The surface this nanobody covers on acylphosphatase has two parts: a stretch of β-sheet, where hydrophobic side chains lie among charged ones, and an adjoining loop near the C-terminus, which offers both nonpolar side chains and backbone groups for hydrogen bonding.

Target sequence: MLSRVHIFISGRVQGVFFRSFTRKTAIQLGICGWVRNLRDGRVEVLAEGEKEVLEKFIKKLQIGPEYSKVDDLDITWEDYLGVFKQFIIRY

Starting nanobody (VHH): QLQLVESGGGLVQAGGSLRLSCTASGSTQAMGWFRQGPGKEREFVASIRFSDGSTYYVDSVKGRFTISRDNAKNTLYLQMNSLKSEDTAVYYCAAALDMDQYGKHHWGKGTRVTVSS

Predicted starting complex, target first:
């Protein structure tokens, strides 16, 4: 089942290569979307793909890259629309 | 505010065809169709991304349904052929305005399709 997930990630998640980790993980899983830093210190992710694959993606984001500390994920499931053709870092 | 107006629904015999239309009041980045059958959750049917024309279909409609658009009229179409009773649903038009549209697709009010044997 194709789906979309919107995630806000809290913790020590900026300045630790979290966005690079997220993009690399998404590419390895065949997921499209984007990741960005927010001014409030969180990381925001929007991703589309098969629901089972997105669930694996979420598990990897809960771990994060070395030197990160993920305190919370605020996860919302949304309807797939096929908006994204690749996974990018937004600034 | 973006408005989406669907039309083309109706009663049709199994094996028949219908063409749904959805007119958007403004520019969009992608549009698509969803449907909700009796007692079922809403499901994705088809979409088209406007930047490159890529289309996506749920497996159950591949080869029977074709999504397309008319840029001059801001209108999305769903050509539905070889209709089955399982295709009976309210069909909703949806649109994404830009890549920042998290959780906030725009939705039409829906158009009912009934496939009878």
């Amino acid at each position: 089942m194709l789906s979309r997930v919107h995630i806000f990630i809290s913790g020590r998640v900026q300045g630790v290569f979290f966005r690079s980790f997220t993009r690399k993980t998404a590419i390895q899983l065949g997921i499209c979307g984007w990741v960005r830093n927010l001014r409030d210190g969180r990381v925001e992710v929007l991703a589309e793909g098969e629901k089972e694959v997105l669930e694996k993606f979420i598990k990897k984001l809960q771990i994060g890259p070395e030197y990160s500390k993920v305190d919370d994920l605020d996860i919302t499931w949304e309807d797939y629309l096929g908006v994204f053709k690749q996974f990018i870092i937004r600034y | 505010q973006l408005q989406l107006v669907e039309s083309g629904g109706g009663l049709v015999q199994a094996g028949g065809s219908l063409r749904l239309s959805c007119t958007a009041s403004g520019s969009t980045q992608a549009m698509g169709w969803f449907r909700q059958g009796p007692g079922k959750e809403r499901e994705f049917v088809a979409s088209i991304r406007f930047s490159d024309g890529s289309t996506y279909y749920v497996d159950s409609v591949k080869g029977r349904f074709t999504i397309s658009r008319d840029n001059a009229k801001n209108t999305l179409y769903l050509q539905m052929n070889s209709l089955k009773s399982e295709d009976t649903a309210v069909y909703y038009c949806a649109a994404a305005l830009d890549m920042d549209q998290y959780g906030k697709h725009h939705w039409g009010k829906g158009t009912r399709v009934t496939v009878s044997s």

Nothing here is measured; every structure and every effect is a computed prediction. Residues are numbered sequentially along each chain, without an antibody numbering scheme.

At the start, the binder's Ser47, Arg49 and His105 hydrogen-bond to the backbone of the target loop, which runs from Asp79 to Lys85. The binder's Met99, Asp100 and Tyr102, in its third hypervariable loop (CDR3), reach onto the sheet. Each trial makes an edit to the best design so far and is compared with that design.

Trial 1. What happens when Y102P puts proline in place of the binder's Tyr102, which rests against the target's His6?

Prediction: The variant outperforms the start in silico, and Y102P is carried forward. Pro102 touches the target's Leu46 as well as His6, and the binder's Gly103 gains a backbone hydrogen bond to the target's Arg4, although binder Met99 loses contact with target Phe84. Proline restricts the backbone, which may hold CDR3 in a shape that suits the sheet.

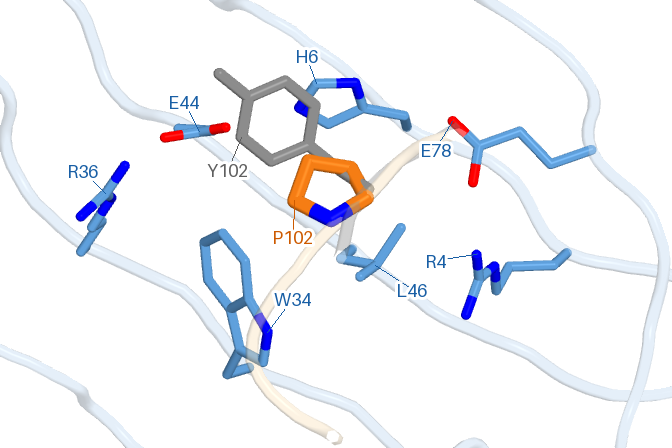
Y102P near the target's Arg4, His6 and Leu46, with the old side chain in gray, the new one in orange and target residues in blue. Dashes in these pictures mark polar contacts in a single prediction; the text follows the consensus of the predictions, so the two can differ.

Trial 2. The binder's Pro102 now lies on the target's His6 and Leu46. How does another nonpolar residue fare there, in P102I?

Prediction: Predicted affinity falls sharply, and proline stays. The variant has no reliable modelled placement on the target, so its contacts cannot be read. Hydrophobic character alone is apparently insufficient at this position.

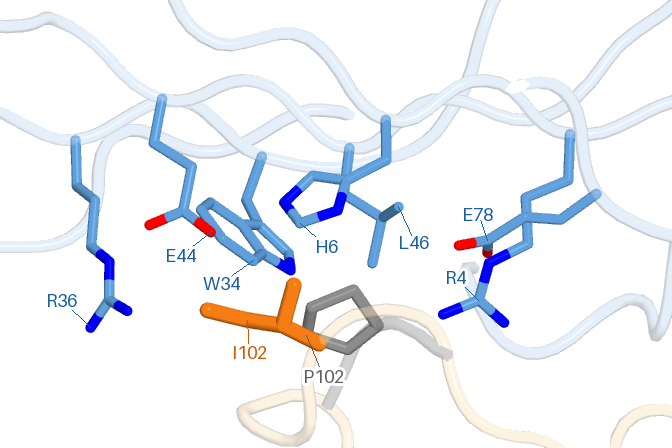
P102I beside the target's His6, Trp34 and Leu46.

Trial 3. The binder's Arg49 hydrogen-bonds to the backbone of the target's Gly82 and Phe84 and leans on Val83 and Lys85. What does R49T do?

Prediction: The edit is predicted to be very harmful and is dropped. No dependable complex emerges. Threonine is probably too short to reach the loop backbone, and it lacks arginine's spread of hydrogen-bond donors.

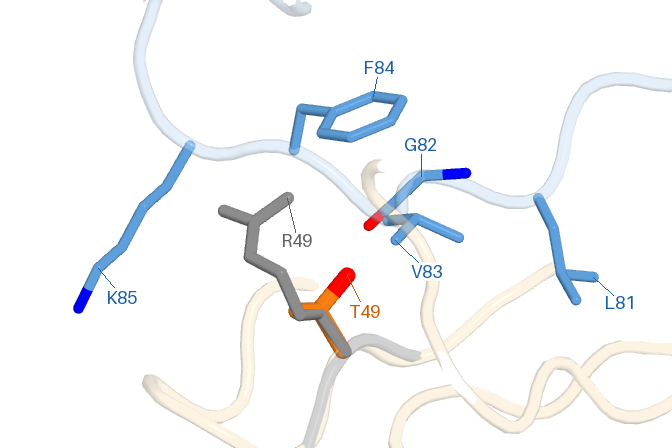
R49T, with the variant laid onto the earlier design's pose, along the target loop from Leu81 to Lys85.

Trial 4. The backbone of the binder's Gly103 hydrogen-bonds to the target's Arg4 and Glu78. What comes of adding a methyl group with G103A?

Prediction: Predicted affinity is lower, so glycine remains. Ala103 only grazes the target's Arg4 and makes neither bond, although binder Met99 regains its contact with target Phe84. The bonds may depend on a backbone conformation, or a close approach, that comes most easily to glycine.

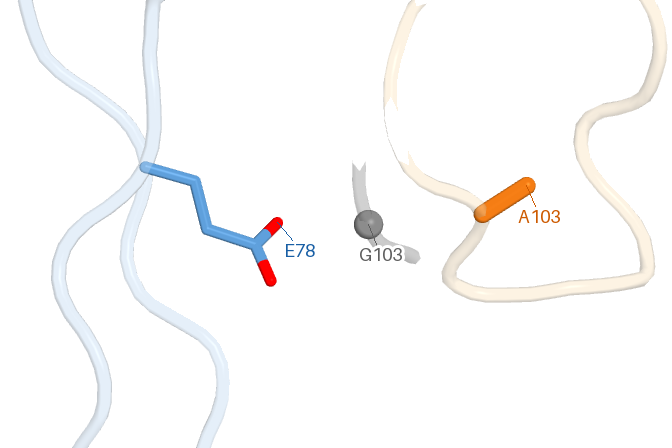
G103A next to the target's Glu78.

Trial 5. The binder's Ser47 sits against the target's Leu81 and hydrogen-bonds to its backbone. How does S47I change matters?

Prediction: This variant underperforms by a wide margin in silico and is set aside. Its position on the target is uncertain. Isoleucine might seem a natural partner for leucine, but it removes the hydroxyl and adds branched bulk where there may be little room.

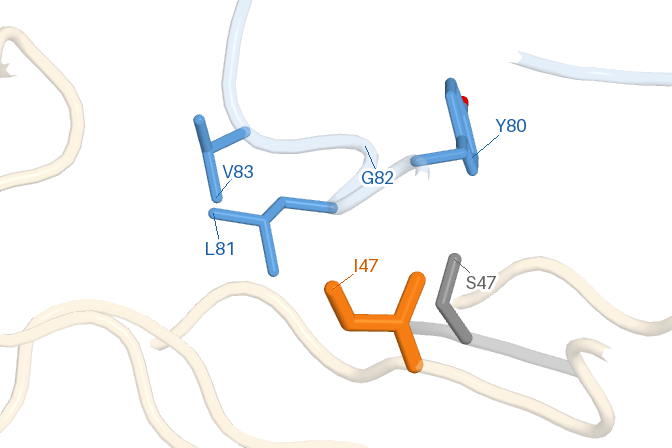
S47I with the target's Tyr80, Leu81, Gly82 and Val83.

Trial 6. The binder's Gly32 just brushes the target's Leu81. What if G32S gives it a small polar side chain?

Prediction: Predicted affinity is far lower, and Gly32 is retained. There is no trustworthy model of the complex to inspect. Even serine may crowd the target's Leu81, or it may disturb the nanobody's own packing.

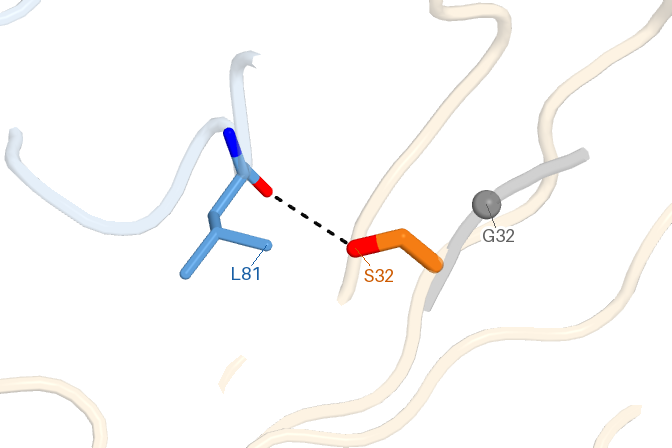
G32S near the target's Leu81.

Trial 7. What is the effect of G103P, which stiffens the binder where Gly103 makes its backbone bonds to the target's Arg4 and Glu78?

Prediction: The edit is predicted to be harmful and is not kept. Both bonds disappear, and Pro103 takes over the contact with the target's Leu46 from the binder's Pro102. Proline has no backbone NH to donate and, like alanine, probably cannot reproduce glycine's local geometry.

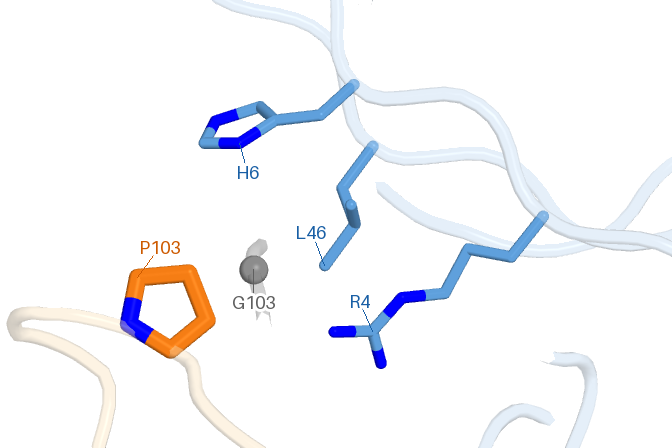
G103P, with the old binder laid onto the new pose, near the target's Arg4, His6 and Leu46.

Trial 8. In the best design so far, the binder's Asp100 lies against the target's Arg90. What follows when D100W trades its negative charge for a large aromatic side chain?

Prediction: Predicted affinity rises, and D100W is carried forward with Y102P. Trp100 spreads over the target's Trp34, Phe84, Ile88 and Arg90, while its backbone hydrogen-bonds to Trp34 and Arg90. Despite the arginine, this patch is largely nonpolar, and covering it seems to be worth more than matching the charge.

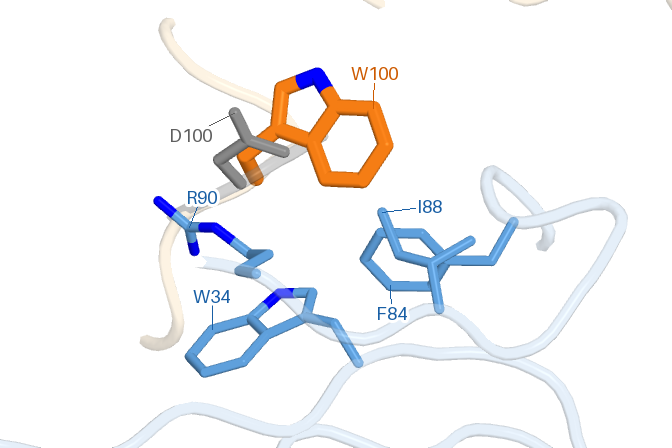
D100W among the target's Trp34, Phe84, Ile88 and Arg90.

Trial 9. The binder's Ser54 makes only glancing contact with the target's Lys85. What does an opposite charge, introduced by S54D, do there?

Prediction: The variant underperforms in silico, so serine stays. Asp54 does touch the target's Lys85 and form a salt bridge with it, but the binder's Asp52 loses its own bridge to that lysine. One ion pair replaces another, perhaps at the added cost of placing two negative charges close together.

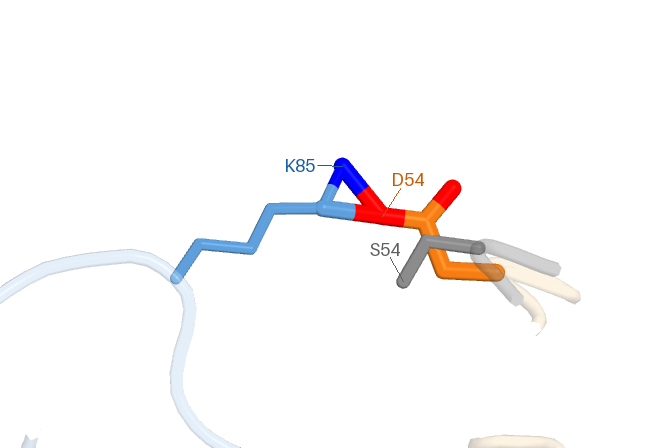
S54D beside the target's Lys85.

Trial 10. How does P102L fare, offering leucine to the target's His6 and Leu46 where the binder's Pro102 touches them?

Prediction: Predicted affinity falls steeply, and the edit is discarded. Leu102 keeps the target's His6 but meets Trp34 instead of Leu46. Distant contacts shift too: binder Arg49 moves its hydrogen bonding from the backbone of target Val83 to that of Gly82 and Phe84, binder Phe44 leaves target Leu81, and binder Asp52 loses its salt bridge to target Lys85. Without proline's compact ring, the whole nanobody may sit differently.

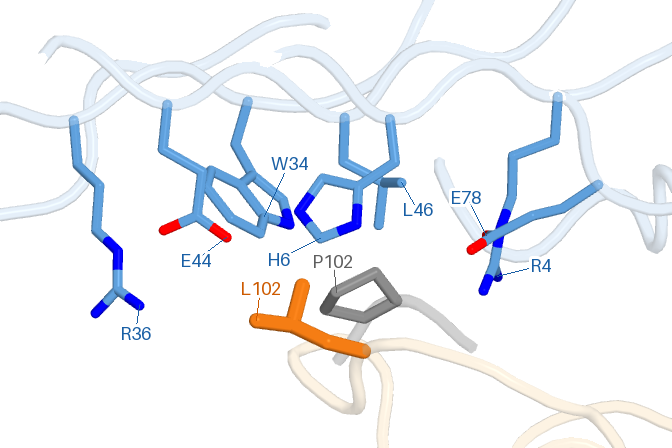
P102L with the target's His6, Trp34 and Leu46.

Trial 11. The binder's Trp100 covers the target's Trp34, Phe84, Ile88 and Arg90. What happens with a different aromatic residue, in W100Y?

Prediction: Predicted affinity is lower, and tryptophan keeps its place. Tyr100 retains only the backbone bond to the target's Trp34 and the contact with Phe84, while binder Ser54 gains a hydrogen bond to target Lys85. A single ring appears too small to span the patch.

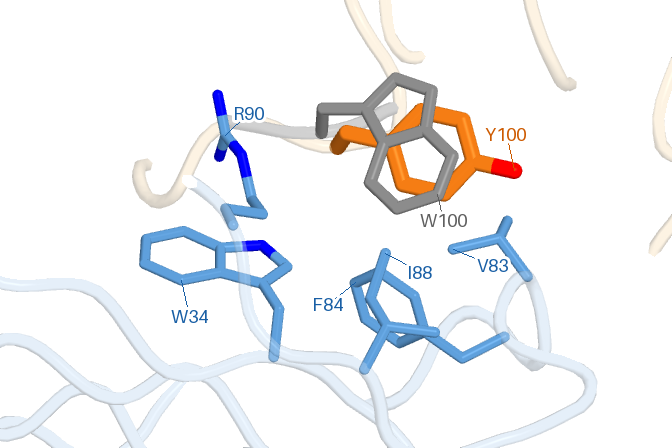
W100Y near the target's Trp34, Phe84, Ile88 and Arg90.

Trial 12. The binder's Pro102 contacts the target's His6 and Leu46, with the target's Glu44 and Glu78 nearby. What does a positive charge bring, through P102R?

Prediction: The edit is predicted to be strongly harmful, leaving Pro102 in place. No convincing bound arrangement is found. A long, flexible side chain probably cannot stand in for the rigid ring, and the target's Arg4 may repel it.

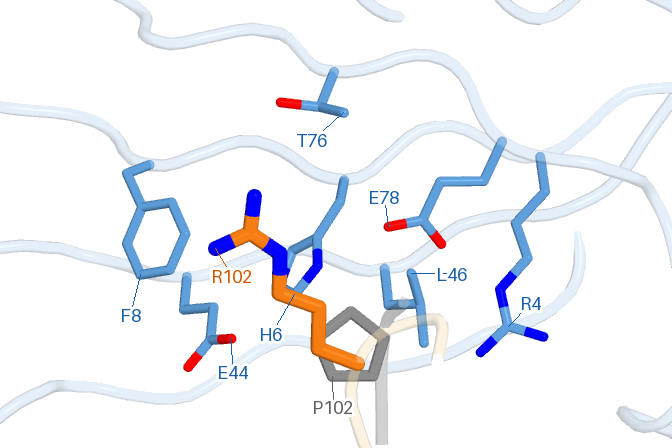
P102R among the target's Arg4, His6, Glu44, Leu46 and Glu78.

Trial 13. The binder's Gln101 skims the target's Arg4, Leu46 and Arg90. What results from making it nonpolar with Q101I?

Prediction: The variant greatly underperforms the best design so far in silico, and glutamine stays. The backbone of Ile101 hydrogen-bonds to the target's Arg4, while the binder's Gly103 loses its bond to the same residue. A β-branched side chain may reshape CDR3, but this exchange alone does not explain so large a loss.

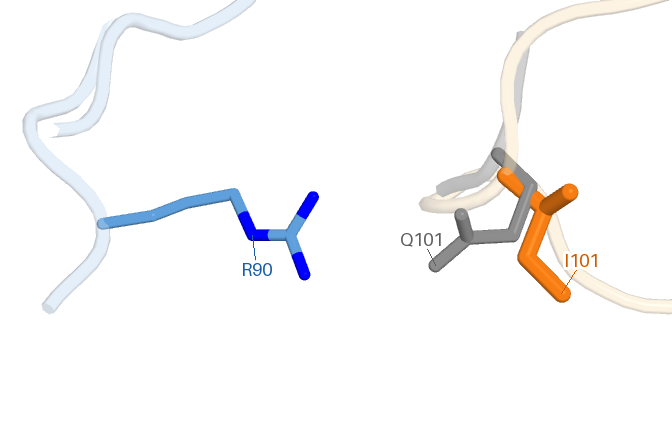
Q101I next to the target's Arg90.

Trial 14. The binder's Gln29 has no consistent contact with the target. What difference does Q29Y make?

Prediction: Predicted affinity is much higher, and Q29Y joins D100W and Y102P. Tyr29 reaches the target's Val83. Binder Ala30 now touches target Leu81 while binder Phe34 and Phe44 let go of it, and binder Arg49 bonds to the backbone of target Gly82 and Phe84 instead of Val83. The ring plausibly covers a nonpolar edge of the loop and helps seat it. The same Arg49 shift accompanies P102L, so it is unlikely to explain the gain by itself.

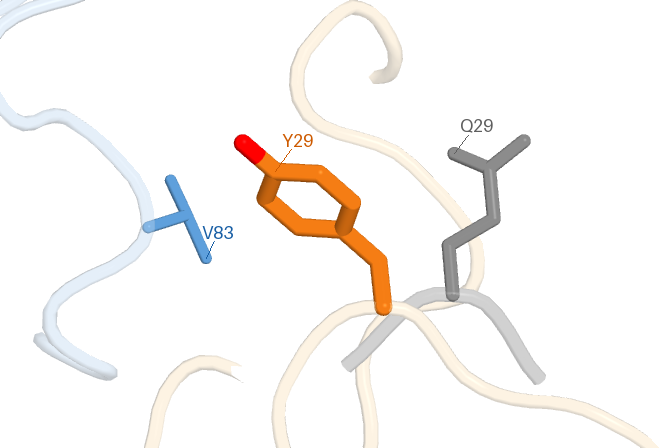
Q29Y beside the target's Val83.

Trial 15. With Tyr29 present, the binder's Pro102 still rests on the target's His6 and Leu46. How does P102R behave in this setting?

Prediction: Once again predicted affinity falls a long way, and proline is kept. Arg102 finds no lasting partner on the target. The binder's Met99 loses its backbone bond to target Trp34 and its contact with target Phe84, and the binder's Trp100 loses its backbone bond to target Arg90. This supports the idea that proline helps position its CDR3 neighbours.

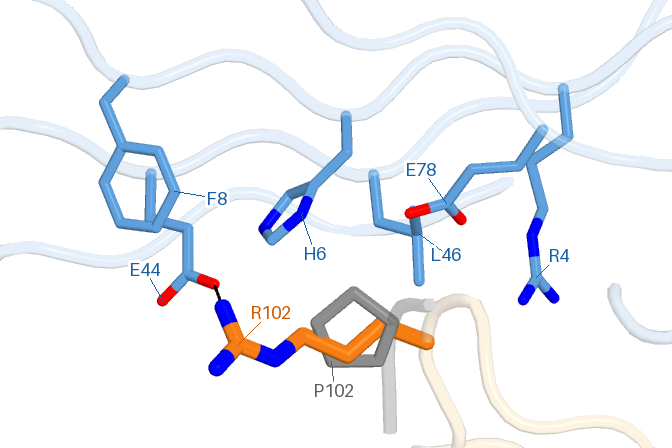
P102R near the target's Arg4, His6, Phe8 and Leu46.

Trial 16. The binder's His105 hydrogen-bonds to the backbone of the target's Asp79 and presses against Asp79 and Leu81. What is the outcome of H105V?

Prediction: Valine is predicted to be very harmful, so histidine remains. The variant cannot be placed on the target with any certainty. Valine's side chain cannot make the hydrogen bond and is probably a poor match for the space the flat ring fills.

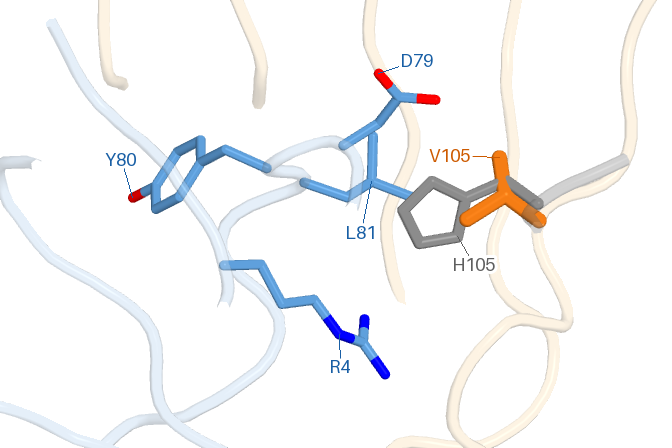
H105V with the target's Arg4, Asp79, Tyr80 and Leu81.

Trial 17. The binder's Trp100 now lies across the target's Trp34, Ile88 and Arg90, with a backbone bond to Arg90. How does an aliphatic side chain compare, in W100I?

Prediction: Isoleucine underperforms tryptophan in silico and is not adopted. Ile100 makes a backbone bond to the target's Trp34 instead, and packs only against Arg90. As with tyrosine, the likely shortfall is coverage of the patch.

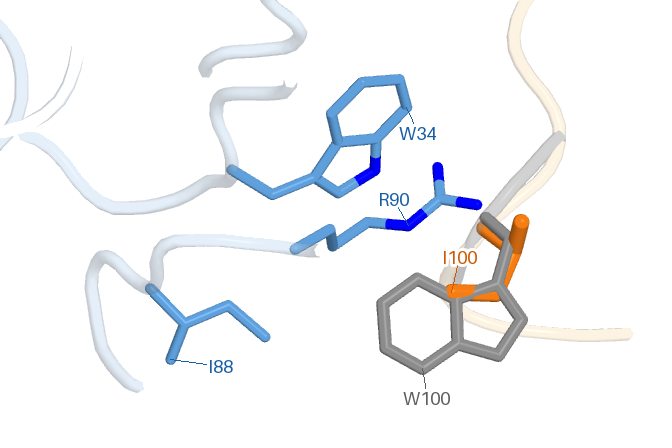
W100I among the target's Trp34, Ile88 and Arg90.

Trial 18. What if S47G removes the side chain of the binder's Ser47, which touches the target's Leu81 and bonds to its backbone?

Prediction: Predicted affinity falls, and serine is retained. Gly47 makes no persistent contact with the target. Glycine and isoleucine both lack the hydroxyl, which suggests that its hydrogen bond matters; the larger loss with isoleucine may reflect crowding as well.

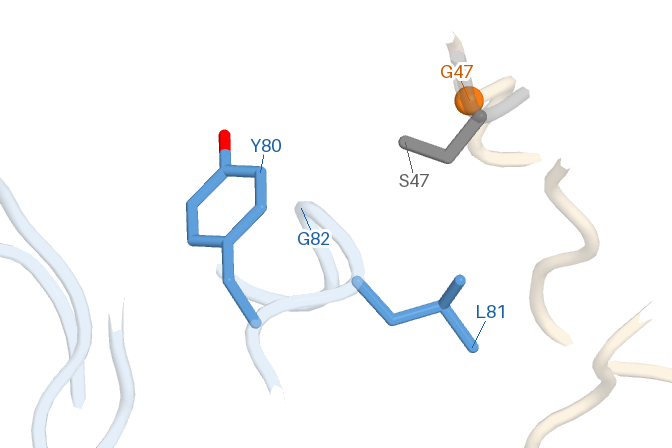
S47G beside the target's Tyr80, Leu81 and Gly82.

The best design overall carries Q29Y, D100W and Y102P. It far outperforms the start in silico, and its interface is modelled with confidence.

Final sequence: QLQLVESGGGLVQAGGSLRLSCTASGSTYAMGWFRQGPGKEREFVASIRFSDGSTYYVDSVKGRFTISRDNAKNTLYLQMNSLKSEDTAVYYCAAALDMWQPGKHHWGKGTRVTVSS

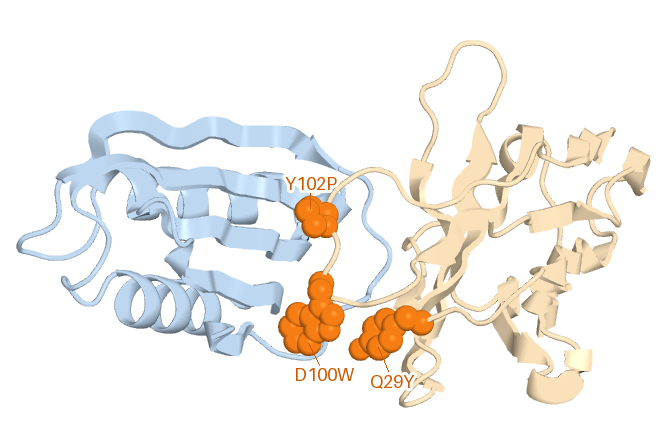
The whole final complex, with the target in pale blue, the binder in pale orange and the side chains that differ from the start as orange spheres.

Along the target loop, the predictions favor polar side chains that reach the backbone: the binder's Ser47 to target Leu81, Arg49 to target Gly82 and Phe84, and His105 to target Asp79. They also favor tyrosine at binder position 29, against target Val83, and glycine at binder position 32, beside target Leu81. The binder's Phe44 and Tyr56 touch target Tyr80, and its Phe34, Trp107 and salt-bridging Arg42 meet target Asp79, although no trial tests these residues.

On the sheet, the predictions favor a broad aromatic side chain and a particular backbone shape. The binder's Trp100 covers target Trp34, Ile88 and Arg90, its rigid Pro102 sits on target His6 and Leu46, and its Gly103 offers backbone bonds to target Arg4 and Glu78. Glutamine is preferred to isoleucine at binder position 101, despite its light contacts.

The edits to avoid, by these predictions, are those that strip hydrogen bonds from the target loop, shrink the binder's Trp100, replace its Pro102, add a side chain to its Gly32 or Gly103, or introduce a charge that competes for an existing salt bridge.